User: The target is an ArsR family transcriptional regulator from Holophagaceae: MTSDPLRPLVDTLKALAHPVRLRILALLHAGELCVCEVAEVLGLAPSTVSEHLTGLRRAGLVREWKVGRWVHVALSDEASARPLLEALWPLMAGAEAELSRDRAQAQALRCDPCTPSDCPPSRTFKEPA

The starting design is a 63-residue minibinder: SAKEDLENAEYTSFSEFMRIAKDIIRKYRSDLSEKDVDRLARYFMNYRAMGGYSGFDIDEELA

Folding the sequences together gives this model.
């Protein structure tokens, strides 16, 4: 296998070359969200949002974790991602109208959070062991 | 089964997934409130985004 020191950067840039993925990053710049909230804001089916988030995670740009049965997502806090993300934000200024609408919609959803404490189980709804 | 119904259905958008997921939930649990149906459908959304296997059984949750 040939080692190419530019390959990781190329793969990261390829991961960024999707309008939906840029919208996800802009949303997460405002704060962490549940996967269901990202999907709702962007109108995406589960498999589509999963594919995009996986691509961003593999590129080191986002992180995901479980809180009970819920999956949360946020921007990566790795030092290697920070310079790229900081350079990215001003480049999206031309799309601010769309990105502002996305953020407003996400803010409205956060008033009805997907956290376990705010989602009481039904009488027959079981927590995973 | 609910798992088969959910896996076999085609989804092109968030709204379509939610409508189908809610219909499946109501089919197996007609006793749930609409708030609980909505919350469980959102849980199913997260489950599907995780690849559908991590310690959760949809059919057991609806039994």
């Amino acid at each position: 296998m040939t080692s190419d020191p530019l390959r990781p950067l190329v793969d990261t840039l390829k991961a960024l070359a999707h309008p939906v993925r840029l919208r996800i990053l802009a949303l997460l710049h405002a704060g962490e969200l549940c996967v269901c909230e990202v999907a709702e804001v962007l109108g995406l089916a589960p498999s589509t949002v999963s594919e995009h988030l996986t691509g961003l995670r593999r590129a080191g740009l986002v992180r995901e974790w479980k809180v009970g049965r819920w999956v949360h997502v946020a921007l990566s806090d790795e030092a290697s991602a920070r310079p790229l993300l900081e350079a990215l934000w001003p480049l999206m200024a031309g799309a601010e109208a769309e990105l502002s609408r996305d953020r407003a919609q996400a803010q409205a959803l956060r008033c009805d959070p997907c956290t376990p404490s705010d989602c009481p189980p039904s009488r027959t709804f079981k927590e995973p062991a | 089964s609910a798992k088969e119904d959910l896996e076999n259905a085609e989804y092109t958008s968030f709204s379509e997934f939610m409508r189908i997921a809610k219909d499946i939930i109501r089919k197996y649990r007609s006793d749930l409130s609409e708030k609980d149906v909505d919350r469980l459908a959102r849980y199913f959304m997260n489950y599907r985004a995780m690849g559908g296997y991590s310690g959760f059984d949809i059919d057991e949750e609806l039994a």

Where do they meet?

Model: The binder's third helix lies across target Cys36, Ala39, Pro46, Trp70 and Val71. Binder Phe14, on the second helix, meets the target loop at Gly43 and Leu44, and salt bridges reach target Glu40 and Arg69. All structures and binding outcomes here are computed, not measured.

User: Does changing binder Ser13 to Asn, Met45 to Lys and Ala63 to Leu improve affinity?

Model: No, predicted affinity drops sharply, and no reliable complex emerges. Met45 rests against target Cys36, Ala39 and Pro46. Lysine would put a charge on that nonpolar patch, a plausible cause, though three replacements come together.

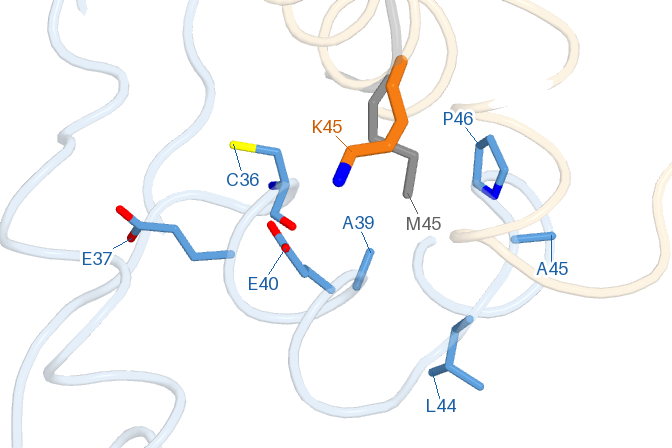
Met45 to Lys on the starting pose, old side chain gray and new orange, with target Cys36, Ala39 and Pro46 in blue. The close-ups each come from a single predicted structure, whose polar contacts are dashed; the text counts only contacts that most of the models share.

User: Is Leu40 to Ile with Ala49 to Ser and Met50 to Ala beneficial, detrimental or neutral?

Model: Beneficial, by prediction. This becomes the parent sequence, the base for further replacements. Ser49 adds contact with target Pro46 and Val49, while Ala50 still touches target Val71 and gains a backbone hydrogen bond to target Ser50. Binder Gly51 gains hydrogen bonds to target Thr54 and Glu64. Ile40 makes no lasting contact, and no single replacement can be credited.

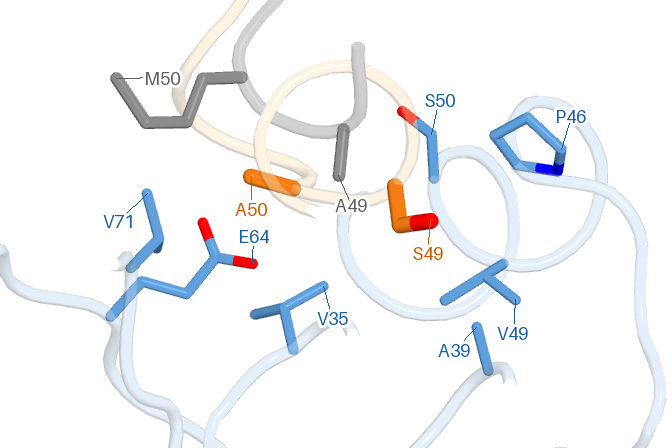
Ala49 to Ser and Met50 to Ala, near target Pro46, Val49, Ser50 and Val71.

User: Does Glu16 to Asn with Ser49 to Ala reduce affinity?

Model: No, predicted affinity increases, and both carry forward. Position 16 stays off the interface. Ala49 still meets target Pro46 and Val49, and binder Met45 regains a contact with target Cys36 that the parent sequence lacks. Several backbone hydrogen bonds disappear, so the contacts do not clearly explain the gain.

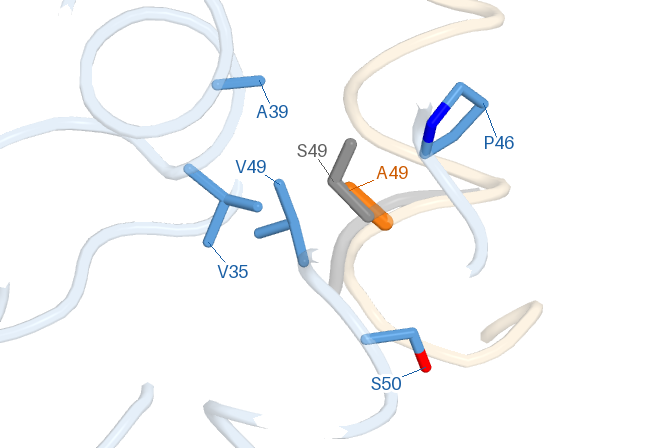
Ser49 to Ala, beside target Pro46, Val49 and Ser50.

User: Do Ala49 to Gln, Tyr53 to Leu and Glu61 to Trp improve affinity?

Model: No, modelled affinity falls steeply. Glutamine may crowd target Pro46 and Val49, leucine replaces a ring lying against target Val71, and tryptophan cannot keep Glu61's salt bridge to target Arg69.

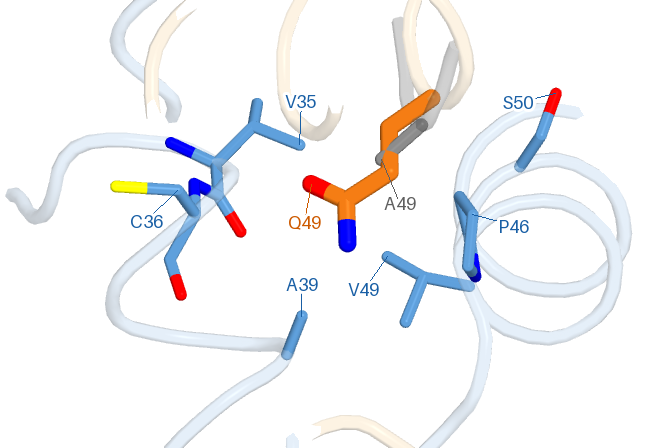
Ala49 to Gln on the parent pose, near target Pro46 and Val49.

User: Which label fits Ala50 to Gln, Tyr53 to Gln and Glu61 to Lys?

Model: Strongly detrimental, in the prediction. Both residues touching target Val71 become polar amides, and lysine sets a positive charge beside target Arg69. Poorer packing and repulsion could each contribute.

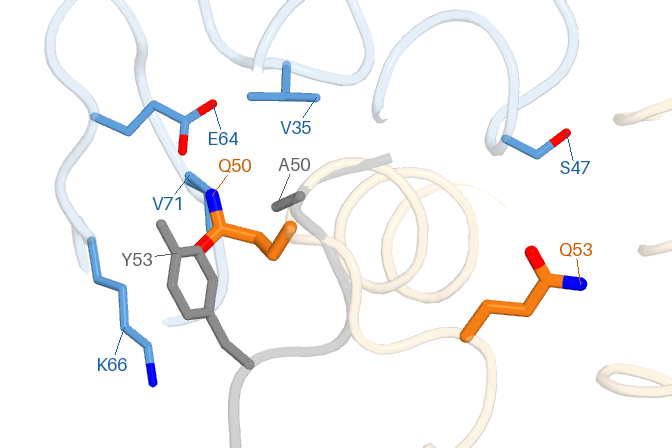
Ala50 to Gln and Tyr53 to Gln on the parent pose, near target Lys66 and Val71.

User: Does Arg48 to Pro reduce affinity?

Model: Yes, computed affinity decreases greatly. Arg48 leans on target Pro46 from the third helix. Proline lacks the backbone hydrogen that helical bonding needs, so it probably distorts the binder's main contact helix.

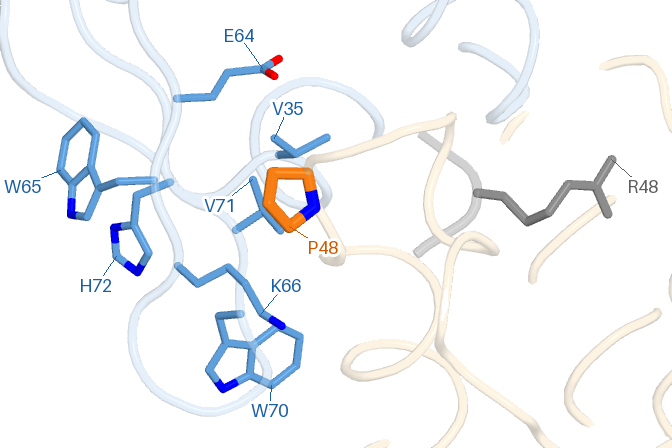
Arg48 to Pro on the parent pose, with target Trp70 and Val71.

User: Would Met45 to Arg, Ala50 to Leu and Glu61 to Val improve binding?

Model: No, expected binding is far weaker. Arginine brings charge to the nonpolar surface around target Ala39, leucine adds bulk at target Val71, and valine cannot pair with target Arg69. Their separate effects are unknown.

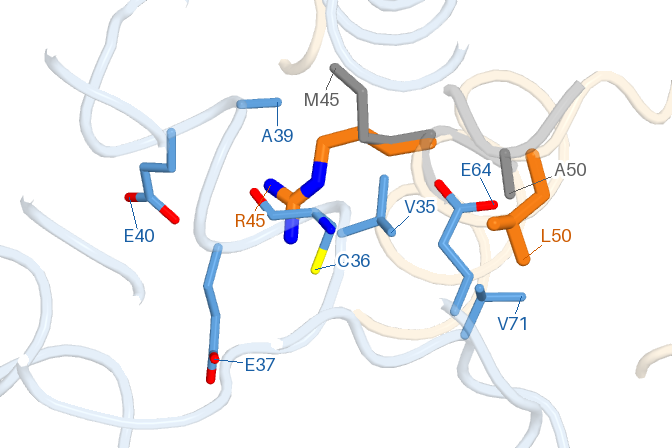
Met45 to Arg and Ala50 to Leu on the parent pose, near target Cys36, Ala39 and Val71.

User: Choose a label for Ser13 to Phe, Phe14 to Gln and Asn46 to Met.

Model: Detrimental, by a wide predicted margin. The design loses Phe14's ring against target Ala39 and Glu40, and Asn46's hydrogen bond to the backbone of target Val71. Phenylalanine may also be too large where Ser13 grazes the target loop.

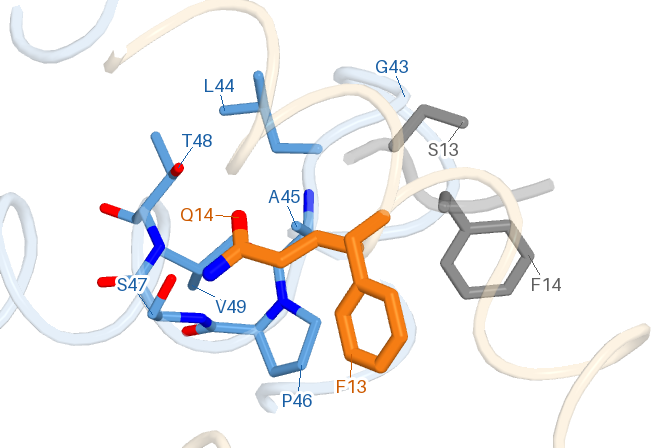
Ser13 to Phe and Phe14 to Gln on the parent pose, near target Gly43, Leu44 and Ala45.

User: Do Ser13 to Val, Phe14 to Asn and Ala50 to Arg weaken binding?

Model: Yes, predicted binding weakens severely. Losing the ring at 14 is again a likely factor, although a branched residue at 13 or a long, charged one beside target Val71 could also matter.

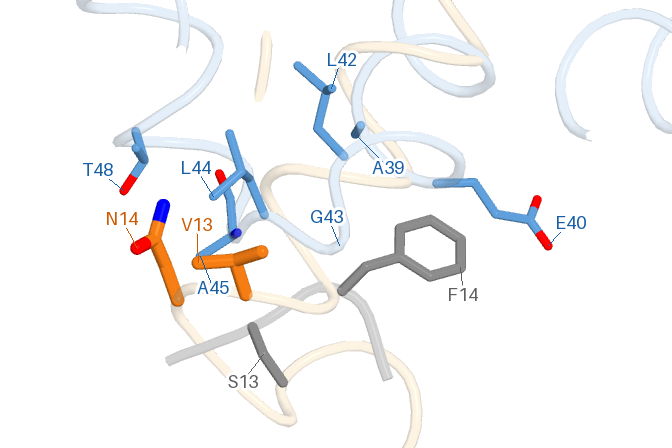
Ser13 to Val and Phe14 to Asn on the parent pose, near target Ala39, Gly43 and Leu44.

User: Does Phe14 to Glu alone improve affinity?

Model: No, modelled affinity plunges. Phe14 nestles against target Ala39, Glu40, Gly43 and Leu44, with backbone hydrogen bonds to the last two. Glutamate probably fills that space poorly and repels target Glu40.

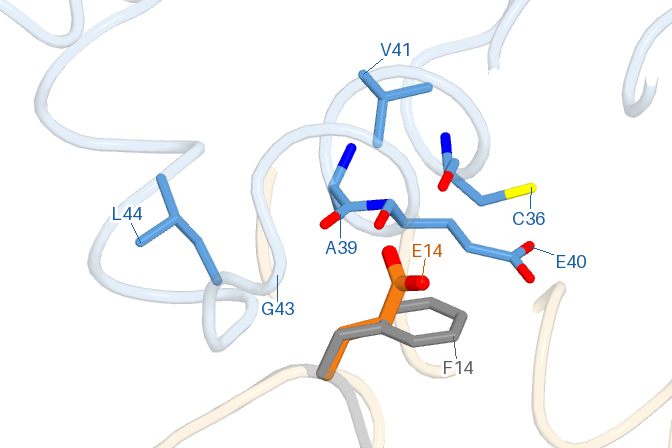
Phe14 to Glu on the parent pose, near target Ala39, Glu40 and Gly43.

User: How would you label Phe17 to Ile with Ala49 to Glu?

Model: Highly detrimental, as computed. Both original residues touch target Pro46. Isoleucine may not reach as far as the ring, while glutamate would force a charge into a close nonpolar contact.

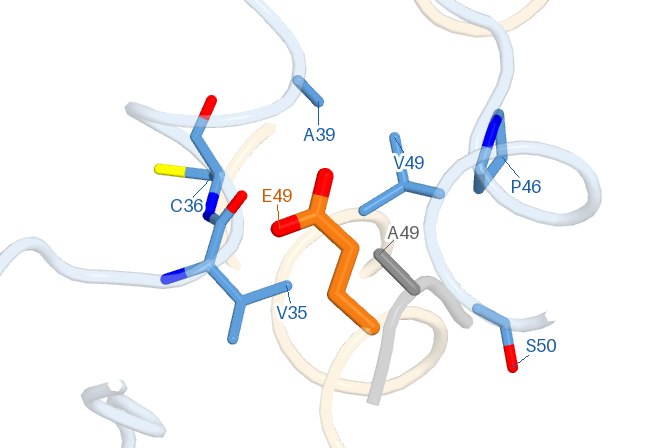
Ala49 to Glu on the parent pose, near target Pro46 and Val49.

User: Does Arg42 to Gln with Asn46 to Ile lower affinity?

Model: Yes, predicted affinity is much lower. Both original residues lie against target Trp70. Glutamine gives up the salt bridge to target Glu40, and isoleucine's side chain cannot hydrogen-bond to target Val71. Either loss could be responsible.

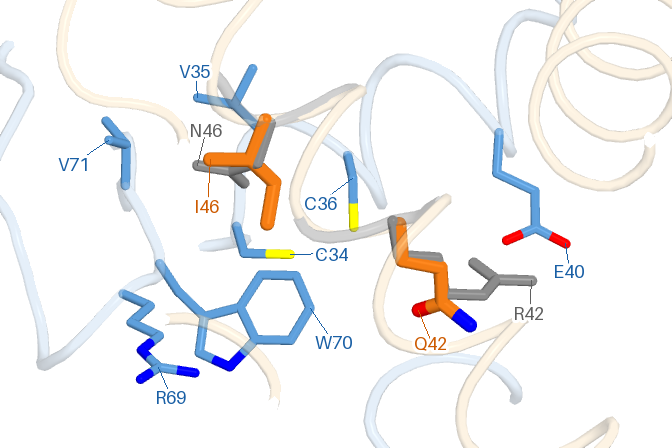
Arg42 to Gln and Asn46 to Ile on the parent pose, near target Glu40, Trp70 and Val71.

User: Does Ala50 to Met with Ser54 to Asp improve affinity?

Model: No, expected affinity is about steady, so the parent sequence stays. Methionine touches target Val71 as alanine does, and Asp54 loses only a glancing contact with target Lys66. Position 50 seems to accept either size.

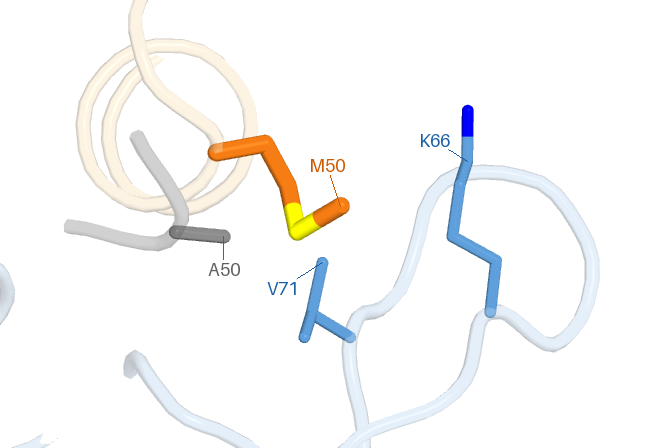
Ala50 to Met, near target Lys66 and Val71.

User: Is Ser13 to Leu beneficial, detrimental or neutral?

Model: Markedly detrimental, in the model. Ser13 only brushes target Gly43, Leu44 and Ala45, so its contacts explain little. Leucine may crowd that loop, or serine may help stabilize the start of the binder's second helix.

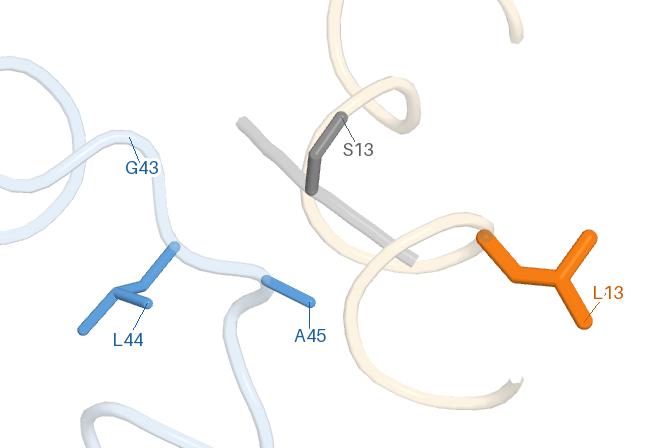
Ser13 to Leu on the parent pose, beside target Gly43, Leu44 and Ala45.

User: Do Thr12 to Phe, Tyr43 to Ile and Gly51 to Gln reduce affinity?

Model: Yes, computed affinity falls a long way. Isoleucine removes a ring resting on target Arg69 and Trp70. The other replacements enlarge loop residues that skim target Ala45 and Ser50, so crowding or backbone strain may contribute.

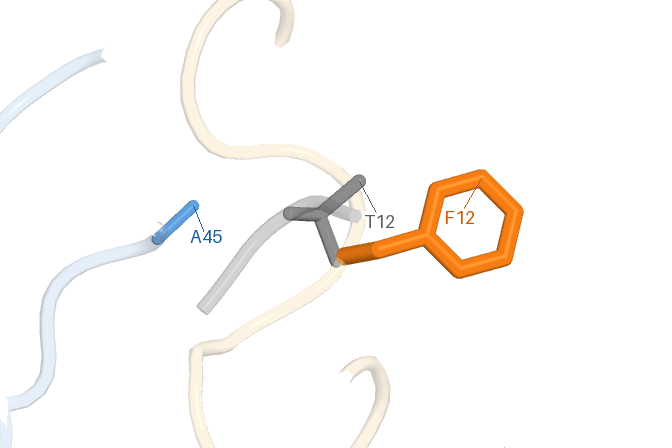
Thr12 to Phe on the parent pose, beside target Ala45.

User: Does Met45 to Phe improve affinity?

Model: Yes, predicted affinity improves, and the replacement is kept. Phenylalanine retains contact with target Cys36, Ala39 and Pro46 and adds target Ala45 and Val49, suggesting that its broad ring covers this nonpolar patch more fully. Binder Gly55 also gains a backbone hydrogen bond with target Gly68.

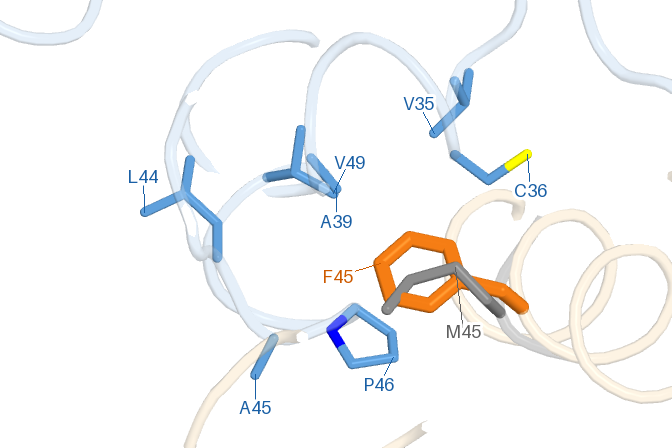
Met45 to Phe, among target Cys36, Ala39, Ala45, Pro46 and Val49.

User: Which design is best overall?

Model: The one carrying Glu16 to Asn, Leu40 to Ile, Met45 to Phe and Met50 to Ala, with a confidently modelled interface and far better predicted binding than the start: SAKEDLENAEYTSFSNFMRIAKDIIRKYRSDLSEKDVDRIARYFFNYRAAGGYSGFDIDEELA

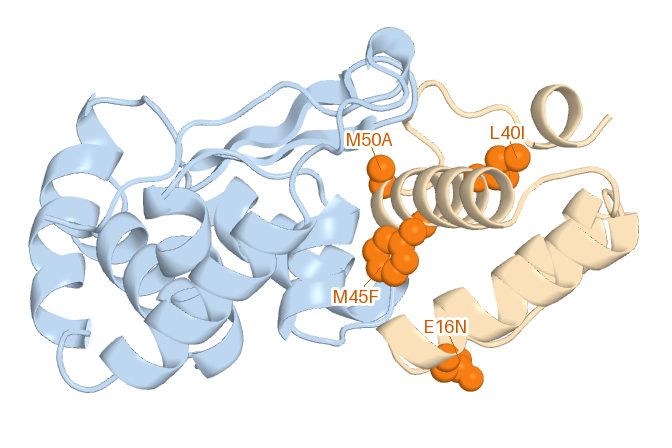
The final complex, target pale blue and binder pale orange, with side chains that differ from the start as orange spheres.

User: What does this target want from a binder?

Model: The predictions favor aromatic rings at binder positions 14 and 45, covering the target surface from Cys36 to Val49, along with serine at 13 and no proline at 48. Single replacements support each of these choices.

Contacts and combined replacements suggest the rest, less firmly. Binder Arg42 and Glu61 supply opposite charges for target Glu40 and Arg69, and binder Asn46 offers an amide to the backbone of target Val71. Rings at binder 17 and 43 cover target Pro46 and Trp70, position 49 suits a small residue, and 50 accepts alanine or methionine. The predictions argue against charge at 14 or 45, bulk at 13 or 49, and giving up either salt bridge.